# Substitutions in a minibinder against an MSBL1 translational repressor

The target was the cytotoxic translational repressor of a toxin-antitoxin stability system from candidate division MSBL1.

Target sequence: MSESGPRKSVDIEVTSFFDSDAQDIADRHPEDWKRLSRALRRYERTGRGDIEKVSGTDNEIYRFKASRGLPRIFLLRAEGIEYLIGLEKRRTAYARHVLERMDDRAAEMLGVLDEEEP

Starting binder sequence: MDKEKAAKVFKIIKQVAKEFAKQAPGYRAALKELEEAIANTTDPKERKRLIKLYDRVYLNLRFRYTLFFFEVLDALEEQ

The predicted pose of the binder on its target:
């Protein structure tokens, strides 16, 4: 199913994984953090952004590119929500060990979501 | 200072604050319900689950404050 016209808003939630990754950037590179936040808000409101599905993972993970040179944001899509599960520097965001780590985070998050259901 | 510019900035900030005000009460209500549930459960496994959920809801409320803050800054910096 595809949408015609303006893209639909996206439900975004953060995880402790993303918050932990983001602390260094928020502290040391506040302008980059501001730019990331702006891009996330635009994506949330409009569904528009440079987003690609990650290949070679067991879980439905996406990589969001806010801007050239900025860190990449990793998303897990589950139950109609997009969970922010990681933030990784551009240089390493495509490395196998990072993708494996994001897959591990996604699996842990899905386990948490299963526990929250009655 | 340009009064017309100041009026435009204030209008944008009011709109951003209005959008934020729609979301924040829902998060606060959820946190209150979770506090009560945590206090009332006797099952240690269930209490641990509820505390994890509480922490995630709190984290998302904080994230919403972050987004709101930057939208306000954007409106101010456009001048």
């Amino acid at each position: 199913m595809s949408e015609s016209g303006p893209r639909k808003s996206v439900d975004i939630e953060v995880t402790s994984f993303f918050d932990s990754d983001a602390q260094d950037i928020a502290d040391r590179h506040p302008e980059d953090w501001k730019r990331l936040s702006r891009a996330l808000r635009r994506y949330e409101r409009t569904g528009r952004g440079d987003i690609e599905k990650v290949s070679g993972t067991d879980n439905e993970i996406y990589r969001f590119k806010a801007s050239r040179g900025l860190p990449r944001i990793f998303l897990l899509r589950a139950e109609g929500i997009e969970y922010l599960i990681g933030l990784e520097k551009r240089r390493t965001a495509y490395a196998r060990h990072v993708l494996e780590r994001m897959d591990d985070r996604a699996a842990e998050m899905l386990g948490v979501l299963d526990e929250e259901e009655p | 200072m340009d009064k017309e510019k100041a009026a435009k900035v204030f209008k944008i900030i009011k709109q951003v604050a209005k959008e934020f005000a729609k979301q924040a009460p829902g998060y606060r209500a959820a946190l209150k319900e979770l506090e009560e549930a945590i206090a009332n459960t006797t099952d240690p496994k269930e209490r641990k689950r509820l505390i994890k959920l509480y922490d995630r809801v709190y984290l998302n409320l904080r994230f919403r404050y972050t987004l709101f803050f930057f939208e306000v800054l954007d409106a101010l910096e456009e001048q």

All structures were computed, as was every judgment that a substitution strengthened, weakened or preserved binding; nothing was measured.

## Design 1: L67F

In a word, the prediction for L67F was neutral. On the binder's second helix, L67 rested against target S37, and the larger phenylalanine also reached L40 and R41. The broader contact brought no evident advantage, so the starting sequence remained the baseline.

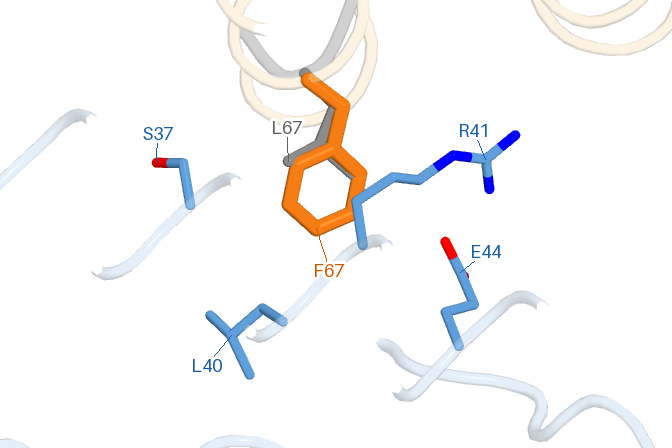
L67F beside target S37, L40, R41 and E44, with the old side chain gray, the new one orange and target residues blue. These views use one predicted model apiece and draw its polar contacts as dashes; only those that persist from model to model count as bonds in the text.

## Design 2: E19D + L59D

Carrying E19D + L59D, the binder was predicted to bind less well than the baseline. E19, on the first helix, had formed salt bridges with target R41 and R45, while L59, on the second, lay against target S16 and D19. The variant could not be placed reliably. A shortened acid may have strained the bridges, or the new charge at position 59 may have repelled target D19. Neither substitution was kept.

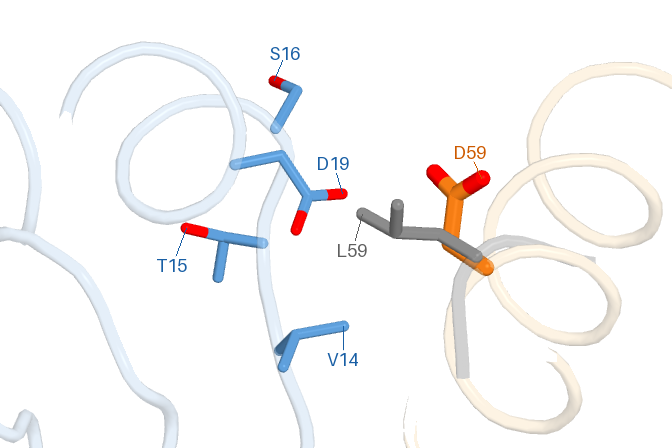
L59D beside target V14, T15, S16 and D19.

## Design 3: I12W + E35A + D74L

The modelled interface for I12W + E35A + D74L was better than the baseline's. On the first helix, tryptophan reached target R45 where isoleucine had made no lasting contact, and position 35 stayed out of the interface. On the second, D74L traded a salt bridge with target R38 for packing against K34 and R38, whose long hydrocarbon stems can accommodate nonpolar neighbors. Binder K52 and E78 also gained salt bridges to target E115 and R38, respectively. All three substitutions entered the baseline, their separate shares unresolved.

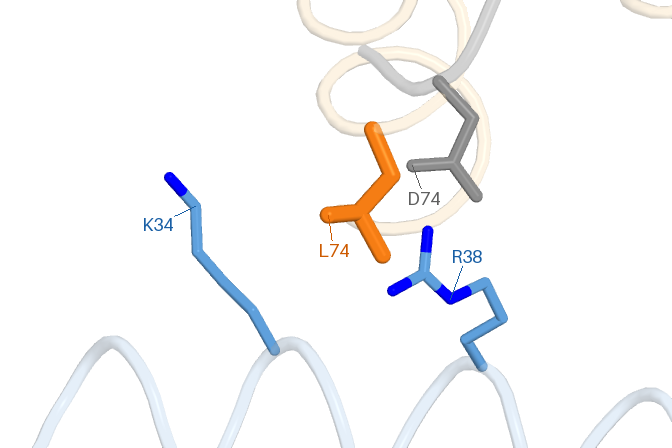
D74L beside target K34 and R38.

## Design 4: W12T

With W12T, predicted affinity was maintained. The small threonine lost tryptophan's contact with target R45, which suggested that this contact had contributed little to the preceding gain. The baseline kept W12.

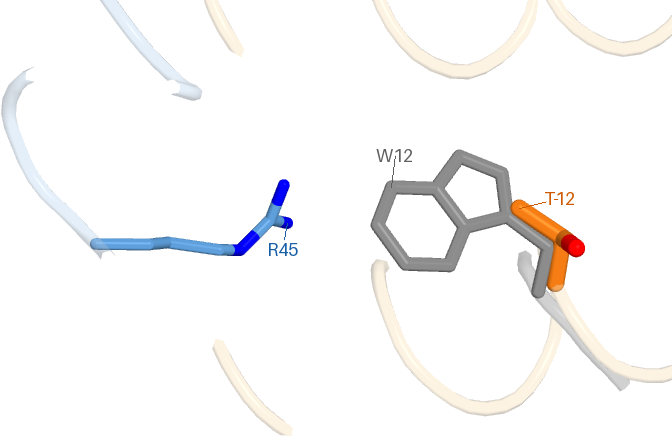
W12T beside target R45.

## Design 5: Q23D + R56F + L59S

Q23D + R56F + L59S marked a large computed regression from the baseline. Binder Q23, on the first helix, had only grazed target E44. On the second, R56 had bridged target E13 and E116 and leaned on M109, while L59 covered V14, T15, S16 and D19. No dependable binding arrangement emerged, plausibly because phenylalanine could not pair with the acids and serine offered little packing surface. The set was discarded.

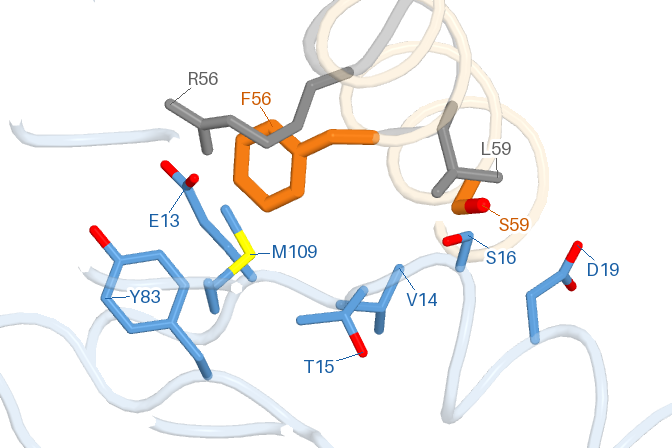
R56F + L59S among target E13, V14, T15, S16, D19, Y83 and M109.

## Design 6: E19Y + L59Y + F63Y

Put briefly, the prediction for E19Y + L59Y + F63Y was far worse. F63, on the second helix, had nestled among target V14, L40 and L84, a nonpolar setting ill suited to a hydroxyl. The other tyrosines removed the charge that paired with target R41 and R45 and added bulk at position 59. Any of these could have explained the failure to model a convincing complex, and the baseline stood.

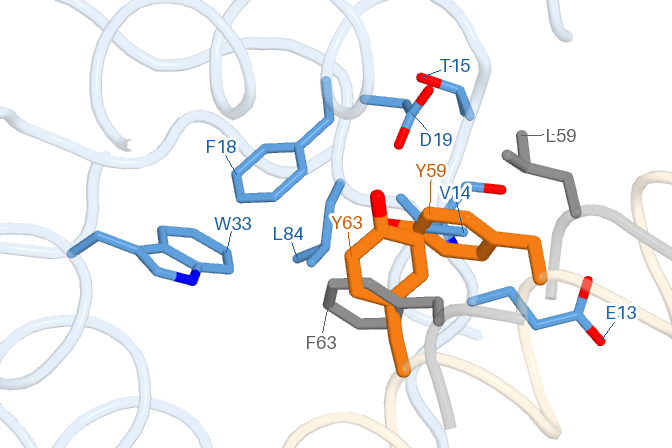
L59Y + F63Y laid onto the earlier design's pose, near target V14, F18, D19, W33 and L84.

## Design 7: T66I

Bearing T66I, the binder showed improved predicted binding relative to the baseline. This second-helix position touched target W33 both before and after. Isoleucine retained threonine's branched shape but replaced its hydroxyl with hydrocarbon, probably a better match for the indole ring. T66I joined the baseline.

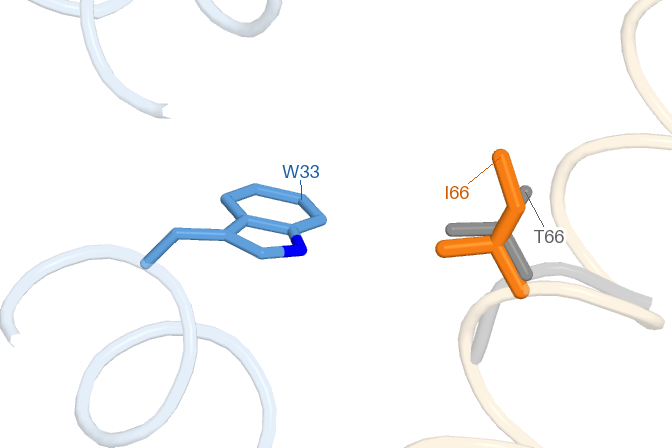
T66I beside target W33.

## Design 8: N60Q + F68Y

The computed interface for N60Q + F68Y fell far below the baseline's. Both positions lay on the second helix. Glutamine preserved asparagine's contact with target E13 and its hydrogen bond to the V14 backbone. Tyrosine met target R41, where F68 had lacked a stable partner, and binder L59 lost contact with target S16. These modest shifts did not readily explain so large a drop. The pair was not retained.

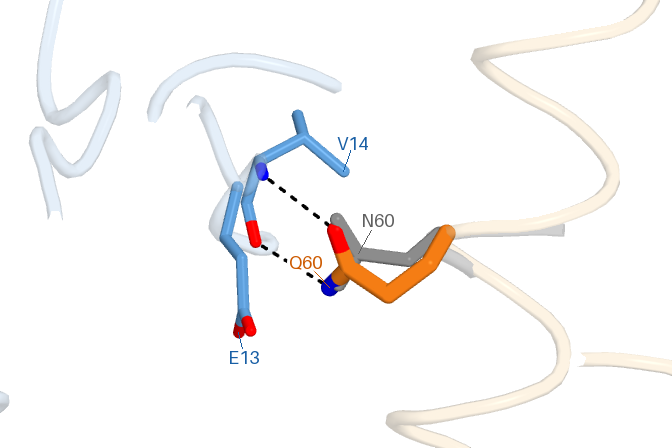
N60Q beside target E13 and V14.

## Design 9: R64M

With R64M, expected affinity worsened sharply. R64, on the second helix, had donated a hydrogen bond to the backbone of target I12 and formed a salt bridge with E44, despite the like charge of target R41 nearby. Methionine could supply neither bond, which probably explained why the variant found no reliable placement. R64 stayed.

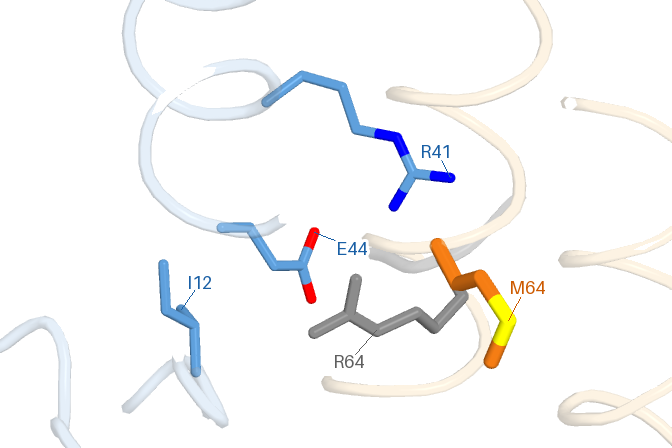
R64M beside target I12, R41 and E44.

## Design 10: L53K + R62K + F68Y

L53K + R62K + F68Y was a predicted step back from the baseline. Along the second helix, K53 lay against target E116 as leucine had, K62 preserved arginine's salt bridge with target D19, and Y68, like F68, had no consistent partner. Binder R49 lost a hydrogen bond to the backbone of target E116, but that loss could not be assigned to one substitution. The baseline was unchanged.

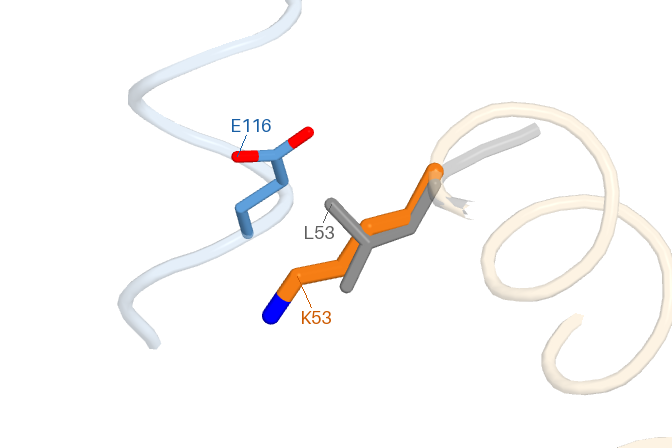
L53K beside target E116.

## Design 11: L53K + N60Q

The computed verdict on L53K + N60Q was, in a word, better. K53 still touched target E116, and Q60 still met target E13 and hydrogen-bonded to the V14 backbone, while binder I66 lost its contact with target W33. Lysine may have suited its acidic surroundings, although no new contact explained the gain. Both substitutions entered the baseline. Each had previously fared poorly in a design containing F68Y, which cast suspicion on that tyrosine without isolating it.

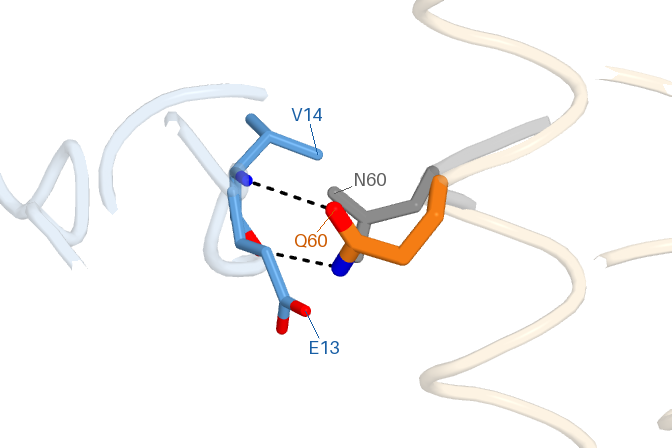
N60Q with target E13 and V14.

## Design 12: F63L + E71P + L74D

Carrying F63L + E71P + L74D, the binder was severely impaired in predicted binding. F63 had contacted target V14, F18, L40 and L84; E71 had bridged target R41 and R45; and L74 had covered target K34 and R38. The variant gave no trustworthy complex. Leucine may have underfilled the nonpolar patch, proline removed a charge and probably distorted the second helix, and aspartate offered less hydrocarbon surface. None was adopted.

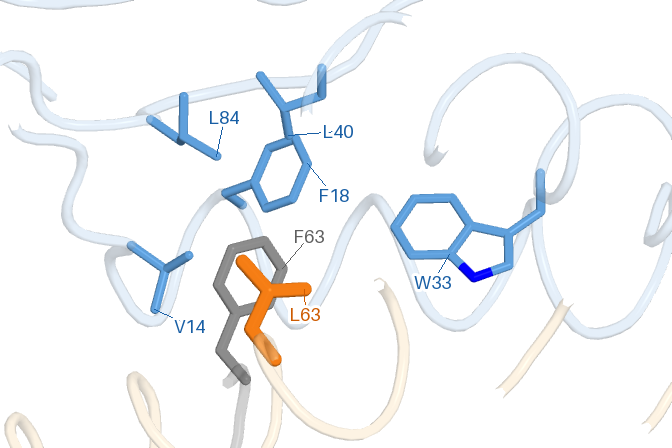
F63L among target V14, F18, W33, L40 and L84.

## Design 13: L73R

The modelled interface for L73R was about as good as the baseline's. L73, on the second helix, had just brushed target K34, and arginine held no lasting contact. Elsewhere, binder W12 shifted from target R45 to R38 and R41, and binder V16 met R41, while E19 and F63 lost packing against target R45 and L40, respectively. Position 73 appeared peripheral, and the baseline kept leucine.

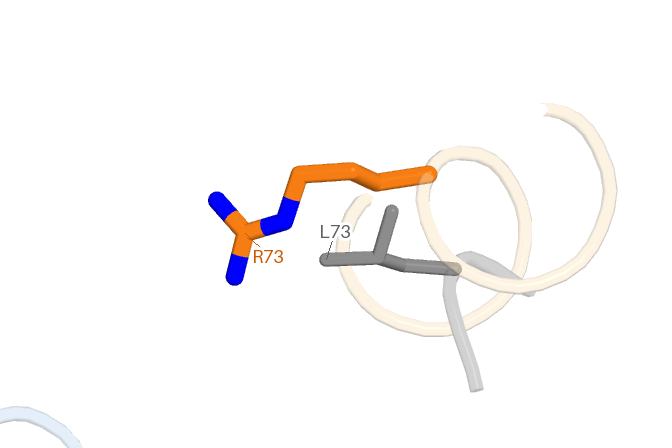
L73R with the old binder laid onto the new pose and no target residue near enough to draw.

## Design 14: R64K

With R64K, predicted affinity fell steeply. Lysine retained the bonds to the target's I12 backbone and E44, but binder E19 and L67 lost packing against target R45 and R41, respectively. Positive charge alone seemed insufficient. Taken with R64M, the result suggested that arginine's reach and flat guanidinium group helped seat the binder, and R64 remained.

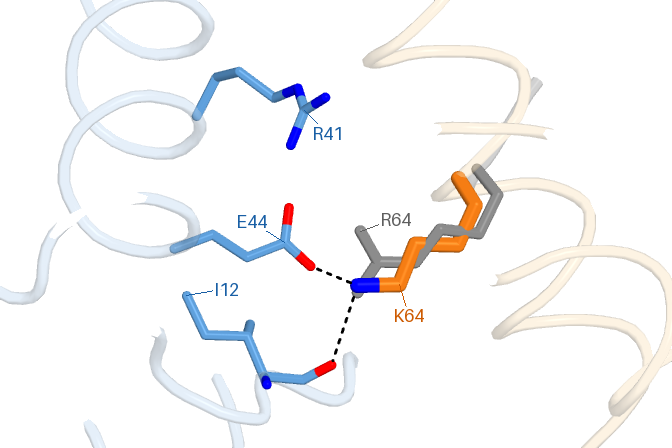
R64K beside target I12, R41 and E44.

## Design 15: L74E

L74E represented a large predicted regression from the baseline. Glutamate still touched target R38 and added a salt bridge to it, but gave up leucine's contact with K34. An exposed ion pair competes with water, and this one was apparently worth less than nonpolar packing across both side chains. L74 was retained.

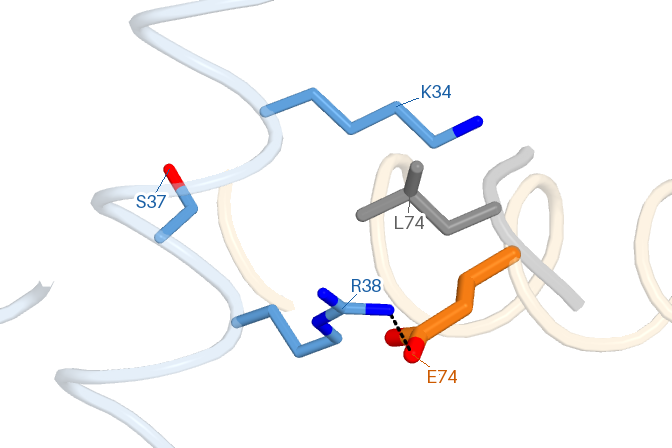
L74E beside target K34, S37 and R38.

## Design 16: T41A + L74E

Summed up, the prediction for T41A + L74E was worse. Binder position 41, in the loop, made no regular target contact as either residue. E74 again exchanged packing on target K34 for a salt bridge with R38. Binder E78 lost its own bridge to R38, and F63 lost contact with target F18 and L40. Given its effect alone, L74E was the likelier cause, and the baseline stood.

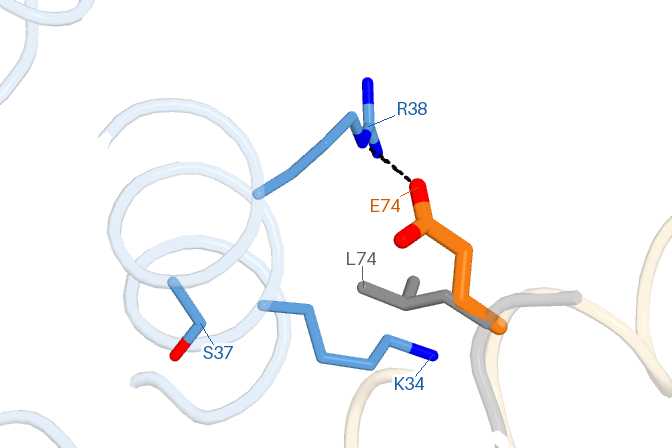
L74E with target K34, S37 and R38.

## Design 17: R62K

Bearing R62K, the binder was essentially unchanged in predicted binding. Lysine reproduced arginine's salt bridge with target D19, suggesting that either positive side chain served here. The baseline kept R62.

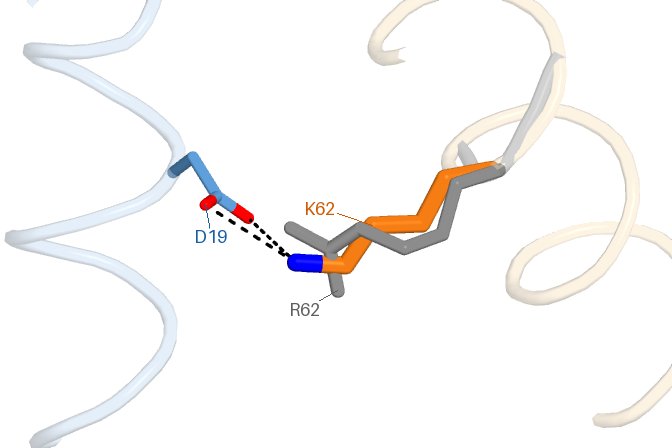
R62K beside target D19.

## The final design: I12W + E35A + L53K + N60Q + T66I + D74L

Design 11 was the best overall, with a confidently modelled interface and predicted binding far better than that of the starting sequence.

Final binder sequence: MDKEKAAKVFKWIKQVAKEFAKQAPGYRAALKELAEAIANTTDPKERKRLIKKYDRVYLQLRFRYILFFFEVLLALEEQ

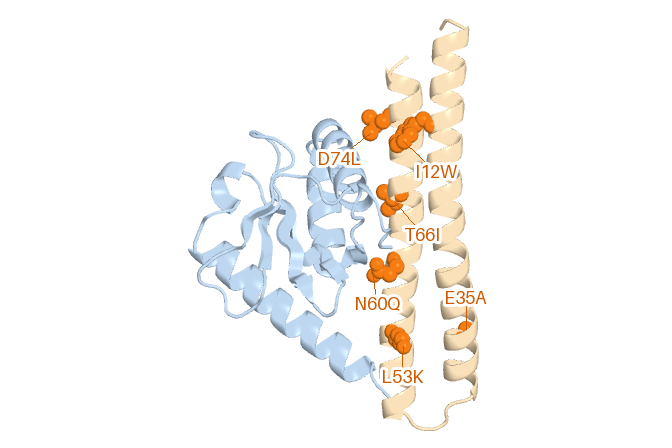
The whole final complex, with the target pale blue, the binder pale orange and side chains that differ from the start as orange spheres.

## What the predictions favored

The predictions favored an interface carried mainly by the binder's second helix. Its nonpolar contacts included L59 against target V14 through S16, F63 among target V14, F18, L40 and L84, and L74 across target K34 and R38, although L59 and F63 were only replaced alongside other residues. Isoleucine was preferred to threonine at position 66, and K53 with Q60 helped as a pair.

Around these, the favored binders matched the target's charges: R56 faced target E13 and E116, arginine or lysine at 62 faced target D19, and E19 and E71 faced target R41 and R45. Position 64, beside target I12 and E44, strongly favored arginine over both lysine and methionine.

Binder positions 12, 67 and 73 tolerated the alternatives tried. The predictions argued against an acid at 74 and, less directly, against tyrosine at 68, polar residues at 59 and proline within the binding helix.